# A helical minibinder against a CarD-like/TRCF domain protein

The starting design is a 75-residue minibinder that lays two helices along its target, a CarD-like/TRCF RNAP-interacting domain-containing protein from the FCB group.

Target sequence: MEELSVGTRVEHPRYGEGIISKSKLTAYEIFFEKGGKIEITKRNTDLTVLEKNMDAPPHKGLSIGEVEEVLKYVLDQYGALSAVVPLGEKWKGGTMLLQPANPELKPKEIPIEAFFHKIVMLRDRLRVLEQNINSHKVISDEEKVNLQQYITRIYGSLTTFNVLFEEKEHFFVGSKSK

Starting design: SIEEEIEEIDELLKTIAEIKMLFKALFKEFRAAYGSGNAFSEAFNEIMELLNALEKKLKKKKKELEEEEEDDDDQ

The predicted pose of the binder on its target:
Amino acid sequence: MEELSVGTRVEHPRYGEGIISKSKLTAYEIFFEKGGKIEITKRNTDLTVLEKNMDAPPHKGLSIGEVEEVLKYVLDQYGALSAVVPLGEKWKGGTMLLQPANPELKPKEIPIEAFFHKIVMLRDRLRVLEQNINSHKVISDEEKVNLQQYITRIYGSLTTFNVLFEEKEHFFVGSKSK
Amino acid sequence: SIEEEIEEIDELLKTIAEIKMLFKALFKEFRAAYGSGNAFSEAFNEIMELLNALEKKLKKKKKELEEEEEDDDDQ
């Protein structure tokens, strides 16, 4: 098989459709819709080319911004965050109606699932921040407590959204300043 | 090392920046369409203030570490 360029769309019998993100010495890194980032060897591979990238020579790779967009797209397509943190059953297919205080203004409708996905993304990033602060080697235990109280108050402000979660184990737990 | 400690704080600051970006994206339509001064806008502002305060404390710690690194270089 000829060597494939970064940006080539391929299909793998097990992992489905993907895009080559990096060409290493002996393997490709490929972002698959179903499997995420997977290394596939260049030898004896079962890749089928779906769409070649004809603009390979001057900028062969994806920019950091393009990588972020591909990852976001794949995660959204698989519903990976929603599959880990389920939306409450009564909200599925629902719509949030935002009514302005001025009744002459039109309300805005937002799908509850779309709003919930953003809440889950925020929750995941906050949990990563919390974990990294608490495991930090330089920050003293006293400083960790001080920093943690900000995170706890942020969680407290987010508890209003707990009604969206199916399972209590995923609730925001914190304290409000009021 | 002090350099590694500074890099770890930079990673925390990057994570905070990502969180701030997600909050801004989440509430962008609400602020543009409905303005400020409502309960939803107040909750958003409170969260942003807490994130800004957390960011400020980490930047202060980073600056303290940078000063220690300069002292070590002087020997």
């Amino acid at each position: 098989m000829e060597e494939l360029s970064v940006g080539t769309r391929v299909e793998h019998p097990r992992y489905g459709e993907g895009i080559i993100s990096k060409s290493k010495l002996t393997a490709y890194e490929i972002f698959f819709e179903k499997g995420g980032k997977i290394e596939i060897t260049k030898r004896n591979t079962d890749l089928t080319v779906l769409e070649k990238n004809m603009d390979a020579p001057p900028h062969k790779g994806l920019s950091i911004g393009e990588v972020e967009e591909v990852l976001k797209y794949v995660l959204d397509q698989y519903g990976a965050l929603s599959a880990v943190v389920p939306l409450g059953e009564k909200w599925k297919g629902g719509t949030m109606l935002l009514q302005p205080a001025n009744p002459e203004l039109k309300p805005k409708e937002i799908p509850i699932e779309a709003f919930f996905h953003k809440i889950v993304m925020l929750r995941d990033r906050l949990r990563v921040l919390e974990q990294n602060i608490n495991s930090h080697k330089v920050i003293s235990d006293e400083e960790k407590v001080n920093l943690q109280q900000y995170i706890t108050r942020i969680y407290g402000s987010l508890t209003t959204f707990n009604v969206l979660f199916e399972e209590k184990e995923h609730f925001f737990v914190g304290s409000k300043s009021k | 090392s002090i350099e590694e400690e500074i890099e770890e704080i930079d990673e925390l600051l990057k994570t905070i920046a990502e969180i701030k970006m997600l909050f801004k994206a989440l509430f962008k339509e609400f602020r543009a369409a409905y303005g400020s001064g409502n309960a939803f806008s107040e909750a958003f502002n409170e969260i942003m203030e807490l994130l800004n305060a957390l960011e400020k404390k980490l930047k202060k710690k980073k600056k303290e570490l940078e000063e220690e690194e300069e002292d070590d270089d002087d020997q």

Every structure and binding effect described here is a computed prediction, not a measurement.

Binder helix 1 runs from the target loop at His136 and Val138, along a helical face bearing Leu129, Leu122 and Phe115, to strand residues Leu98 and Ile110. Helix 2 returns past target Phe161, Ile154 and Tyr150. Salt bridges flank this largely hydrophobic interface. Each step alters the current lead, the best design so far.

## The middle of the helical face

Step 1 combines I19V and F23Y. Binder Ile19 rests against target Arg125, Leu126 and Leu129, and binder Phe23 against target Leu122 and Leu158. The variant ranks far worse, with no reliable bound pose. Valine may leave a cavity, or the tyrosine hydroxyl may be stranded among leucines.

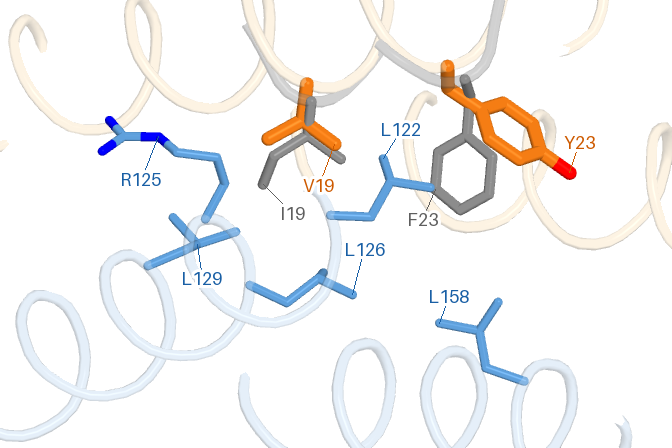
I19V and F23Y overlaid on the earlier pose, with old side chains gray, new ones orange and target residues, including Leu122, Leu126 and Leu158, blue. Dashes in these pictures mark polar contacts in a single prediction; the description keeps to bonds found in a majority of the models.

Step 2 makes I9Q and L50A. Binder Ile9 only grazes target His136, while binder Leu50 lies against target Arg153 and Ile154. The pair is predicted to weaken binding, and its placement becomes uncertain. Alanine probably covers too little of the target helix, though the glutamine could also contribute.

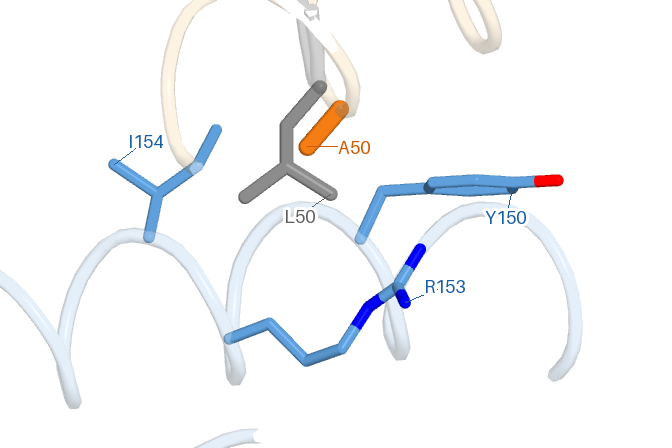
L50A beside target Tyr150, Arg153 and Ile154.

In step 3, L22F replaces a leucine touching target Met121 and Leu122, and K61R a lysine salt-bridged to target Glu143. The result is a large predicted loss, without a dependable pose. Since arginine keeps the charge, the bulky ring is the likelier cause.

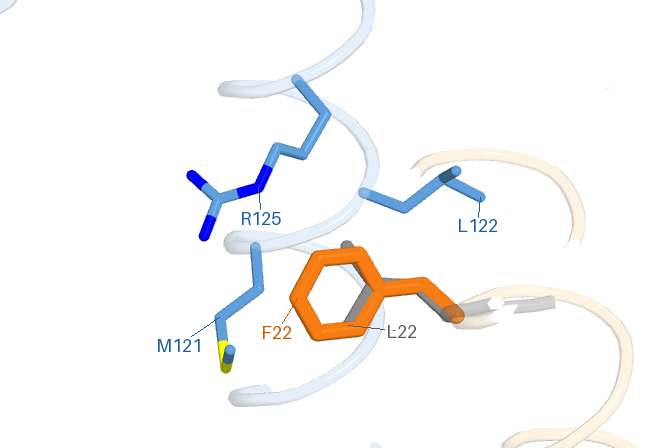
L22F near target Met121, Leu122 and Arg125.

Step 4 pairs T15M with L54I. Binder Thr15 touches target Leu129, and binder Leu54 meets target Ile133, Leu147 and Tyr150. This variant ranks better and becomes the current lead. The methionine spans target Val128, Leu129 and Asn132, while the isoleucine gives up Ile133. Elsewhere, binder Phe23 gains target Leu126, and binder Glu8 stops packing against target His136. The longer nonpolar reach of methionine plausibly helps, but neither substitution is tested alone.

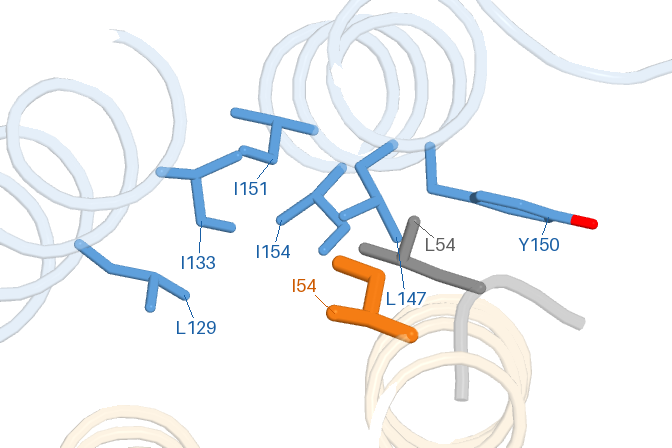
L54I among target Ile133, Leu147 and Tyr150.

Step 5 tries L50W and E66P. Binder Leu50 now covers target Tyr150, Arg153 and Ile154, whereas binder Glu66 has no lasting target partner. The ranking hardly moves, so the lead stays. Tryptophan covers the same residues, suggesting room for bulk but little reward for it, and the proline stays off the interface.

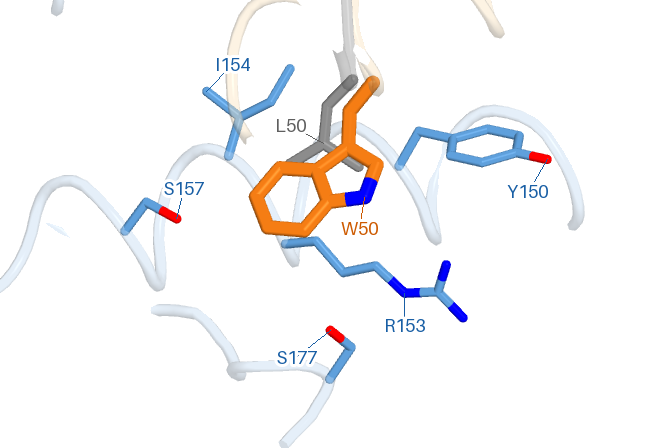
L50W against target Tyr150, Arg153 and Ile154.

Step 6, M15H, replaces the methionine lying across target Val128, Leu129 and Asn132. It comes out behind in the prediction. Histidine hydrogen-bonds to Asn132 but loses the packing, and a polar bond apparently cannot repay that lost hydrophobic cover.

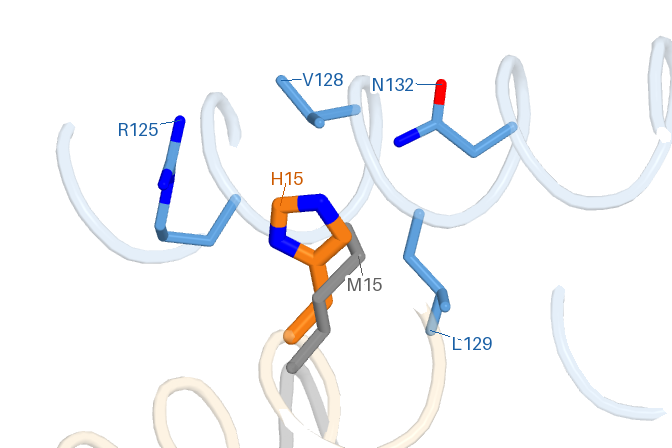
M15H beside target Val128, Leu129 and Asn132.

Step 7 applies I47M to an isoleucine seated on target Ile154, Ser157 and Leu158. Predicted binding is about the same, and the substitution is not kept. Methionine reaches the same partners, presumably because its flexible chain adapts to the site.

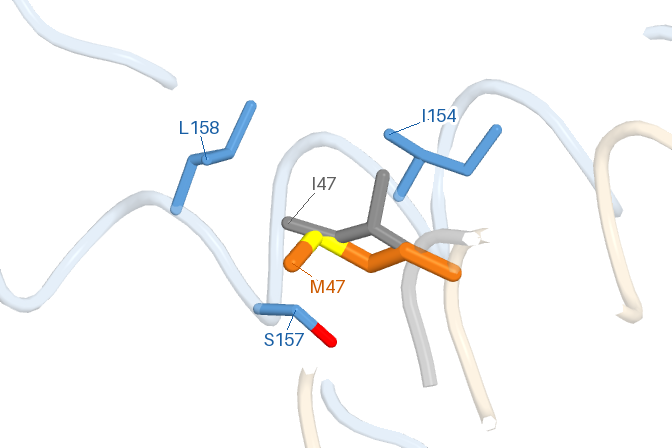
I47M against target Ile154, Ser157 and Leu158.

Step 8 makes L26I where the binder meets target Phe115, Lys118 and Leu122. The variant ranks level with the lead, which stands. Isoleucine retains these partners, although binder Phe23 slips from target Leu126 and Leu158. Moving the branch without adding volume seems to offer nothing.

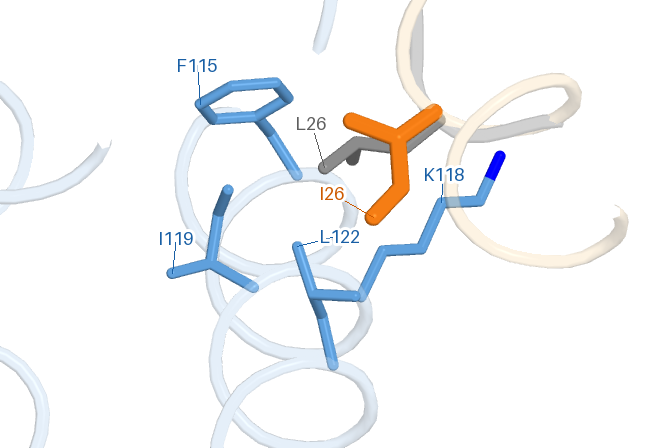
L26I beside target Phe115, Lys118 and Leu122.

## The Asn132 region and the helical flanks

Step 9 combines L12N and E66W. Binder Leu12 nestles against target Asn132, Ile133 and His136, while binder Glu66 makes no steady contact. The prediction is essentially unchanged, as is the lead. The asparagine touches target Leu129 and hydrogen-bonds to Asn132, which may offset the lost leucine contacts. The tryptophan finds no target partner.

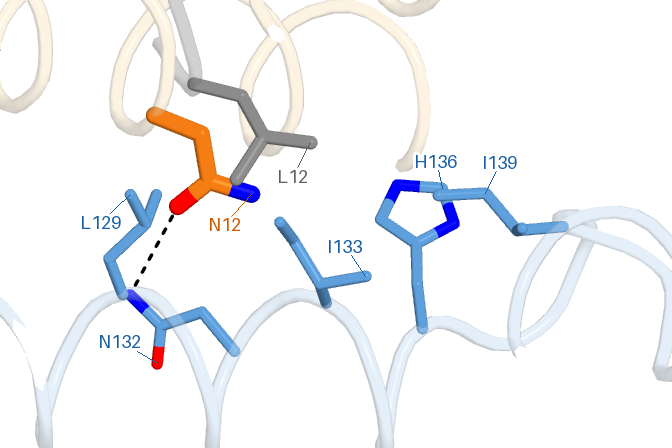
L12N near target Leu129, Asn132 and His136.

Step 10 changes the same leucine with L12H and adds L51D, at a leucine touching target Ile154. The variant is far inferior by the score and cannot be placed with confidence. Burying aspartate against a hydrophobic residue is usually costly, although the histidine may share the blame.

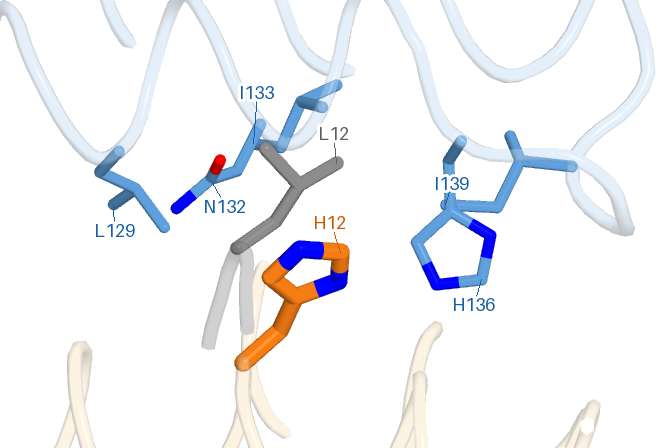
L12H among target Asn132, Ile133 and His136.

Step 11 makes M21S and L22I. Binder Met21 has no consistent target contact, and binder Leu22 leans on target Met121 and Leu122. The pair ranks worse. Isoleucine trades target Met121 for Arg125, and serine remains unengaged. Position 22 may prefer leucine's shape, or the helix may suffer because both new residues favor helices less.

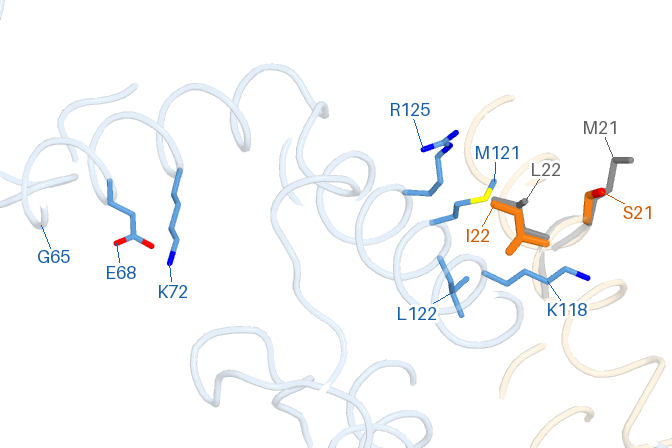
L22I and M21S with target Met121, Leu122 and Arg125.

Step 12 joins E8S to L12R. Binder Glu8 has a backbone hydrogen bond with target His136, which binder Leu12 also touches, along with target Asn132 and Ile133. Binding is predicted to weaken sharply, and no trustworthy pose emerges. A long, charged arginine may fit poorly in leucine's niche, though this step cannot separate the substitutions.

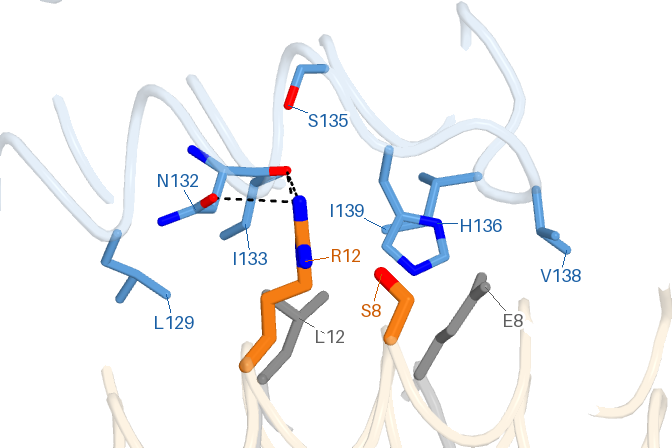
L12R and E8S near target Asn132, Ile133, His136 and Val138.

In step 13, L50V alters the leucine on target Tyr150, Arg153 and Ile154, and K61I the lysine paired with target Glu143. This is a predicted loss. Valine no longer reaches Arg153, and isoleucine touches target Ile139 and Glu143 without a salt bridge. Either the shorter reach or the missing charge could account for it.

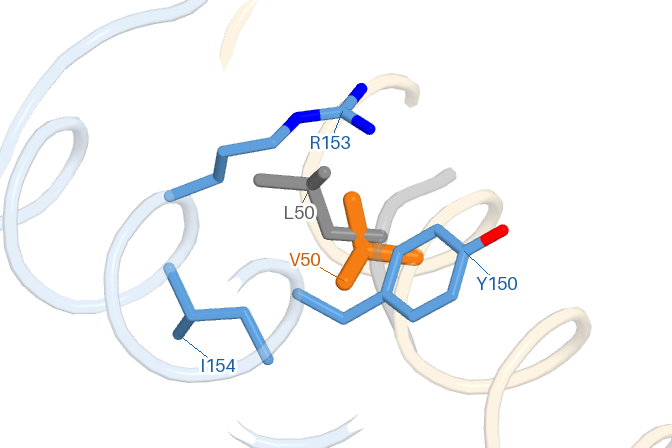
L50V beside target Tyr150, Arg153 and Ile154.

## The strands and the Phe115 patch

Step 14, F30L, replaces a ring resting on target Met96, Leu98 and Phe115. The variant roughly ties with the lead and is not adopted. Leucine retains only Leu98, so the ring's other contacts appear dispensable in this background.

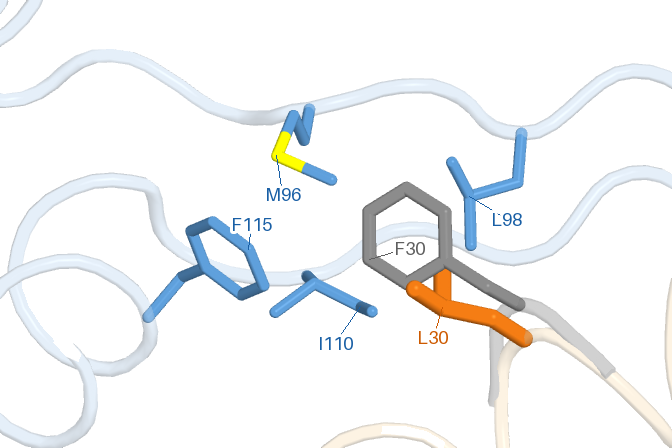
F30L among target Met96, Leu98, Ile110 and Phe115.

Step 15, Y34L, replaces a ring resting on target Leu98 and Pro100. It is predicted to strengthen binding greatly and gives the new current lead. Leucine touches only Leu98, so its contacts do not explain the gain. Perhaps a smaller, wholly nonpolar side chain lets the helix end settle more easily against the strand.

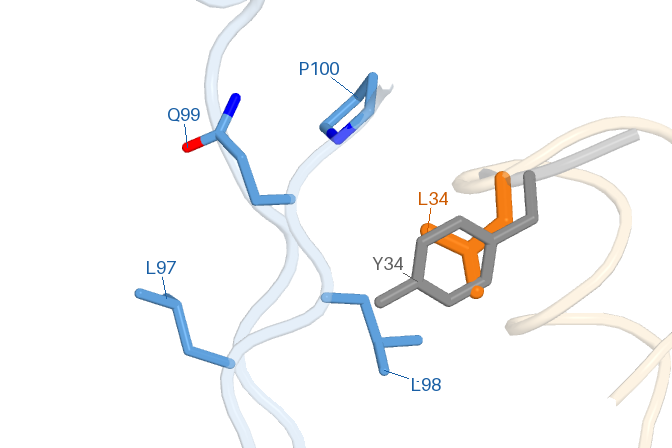
Y34L beside target Leu98, Gln99 and Pro100.

Step 16 combines F30L and L34F. Binder Phe30 now contacts target Met96, Leu98, Ile110 and Phe115, and binder Leu34 contacts target Leu98. The variant comes out far behind in the prediction. The new leucine keeps only Phe115, while the new phenylalanine stays on Leu98. Because F30L was neutral earlier, restoring a ring at position 34 is a reasonable suspect, but binder Phe30 may also matter more in this lead.

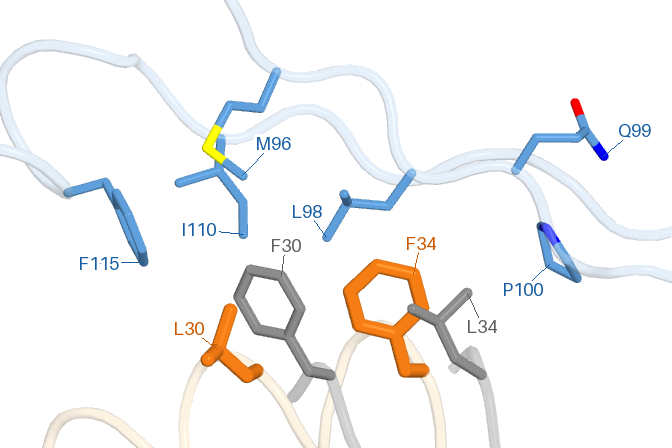
F30L and L34F with target Met96, Leu98, Ile110 and Phe115.

Step 17 makes L26F and I47T. Binder Leu26 sits on target Phe115, Lys118 and Leu122, and binder Ile47 on target Ile154, Ser157 and Leu158. The pair brings a predicted gain, and both substitutions join the current lead. Phenylalanine adds target Ile119, threonine keeps only Ile154, and binder Phe40 gains target Met96. Fuller filling by the ring is a plausible reason, although its share cannot be separated from the threonine's.

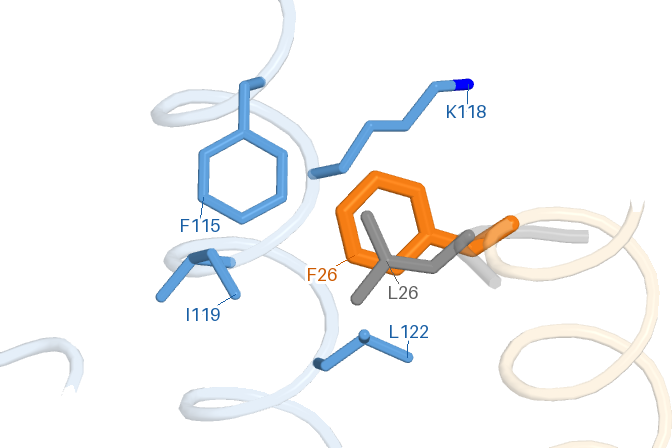
L26F against target Phe115, Lys118, Ile119 and Leu122.

## The His136 loop and Tyr150

Step 18 pairs E8S with A53G. Binder Glu8 touches target Val138 and has its backbone hydrogen bond with target His136, while binder Ala53 lies against target Tyr150. The variant ranks about the same, leaving the lead in place. Serine adds a hydrogen bond to His136, and glycine scarcely reaches Tyr150, so small effects may cancel. This tolerance of serine points to arginine as the likelier problem in step 12.

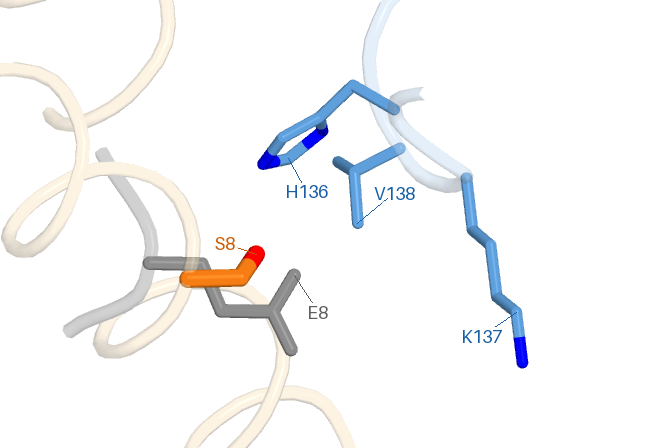
E8S beside target His136, Lys137 and Val138.

## The whole interface

The best design comes from step 17 and carries T15M, L26F, Y34L, I47T and L54I. It ranks far better than the start, and its interface is predicted with confidence.

Final design: SIEEEIEEIDELLKMIAEIKMLFKAFFKEFRAALGSGNAFSEAFNETMELLNAIEKKLKKKKKELEEEEEDDDDQ

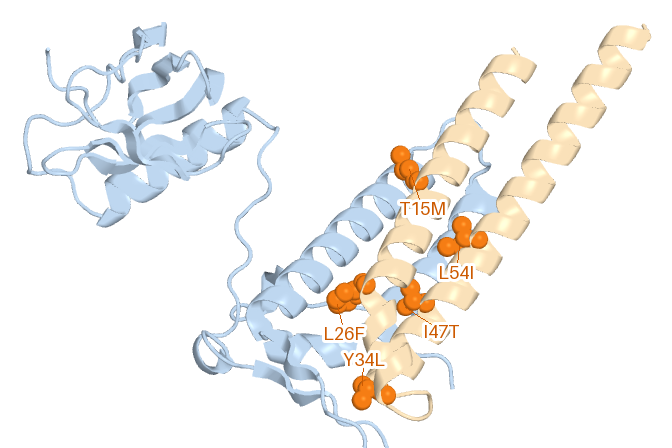
The final complex, with the target pale blue, the binder pale orange and side chains that differ from the start as orange spheres.

The predictions favor a continuous hydrophobic stripe on binder helix 1. The clearest single-substitution evidence supports leucine over tyrosine at position 34, against target Leu98, and methionine over histidine at 15, against target Leu129. Between them, the best design places binder Phe26 and Phe30 around target Phe115 and retains binder Ile19, Leu22 and Phe23, whose replacements appear only in pairs that rank lower.

On binder helix 2, the predictions favor a side chain at least as large as leucine at 50, nonpolar residues at 51 and 54 facing target Ile154 and Tyr150, and lysine at 61 opposite target Glu143, though all this rests on paired substitutions. Binder positions 8 and 47 are more permissive, 12 accepts leucine or asparagine, and 66 lies outside the interface. The predictions argue against a ring at 34, a shortened side chain at 50, and new charges at 12 or 51, where the target offers hydrophobic surface.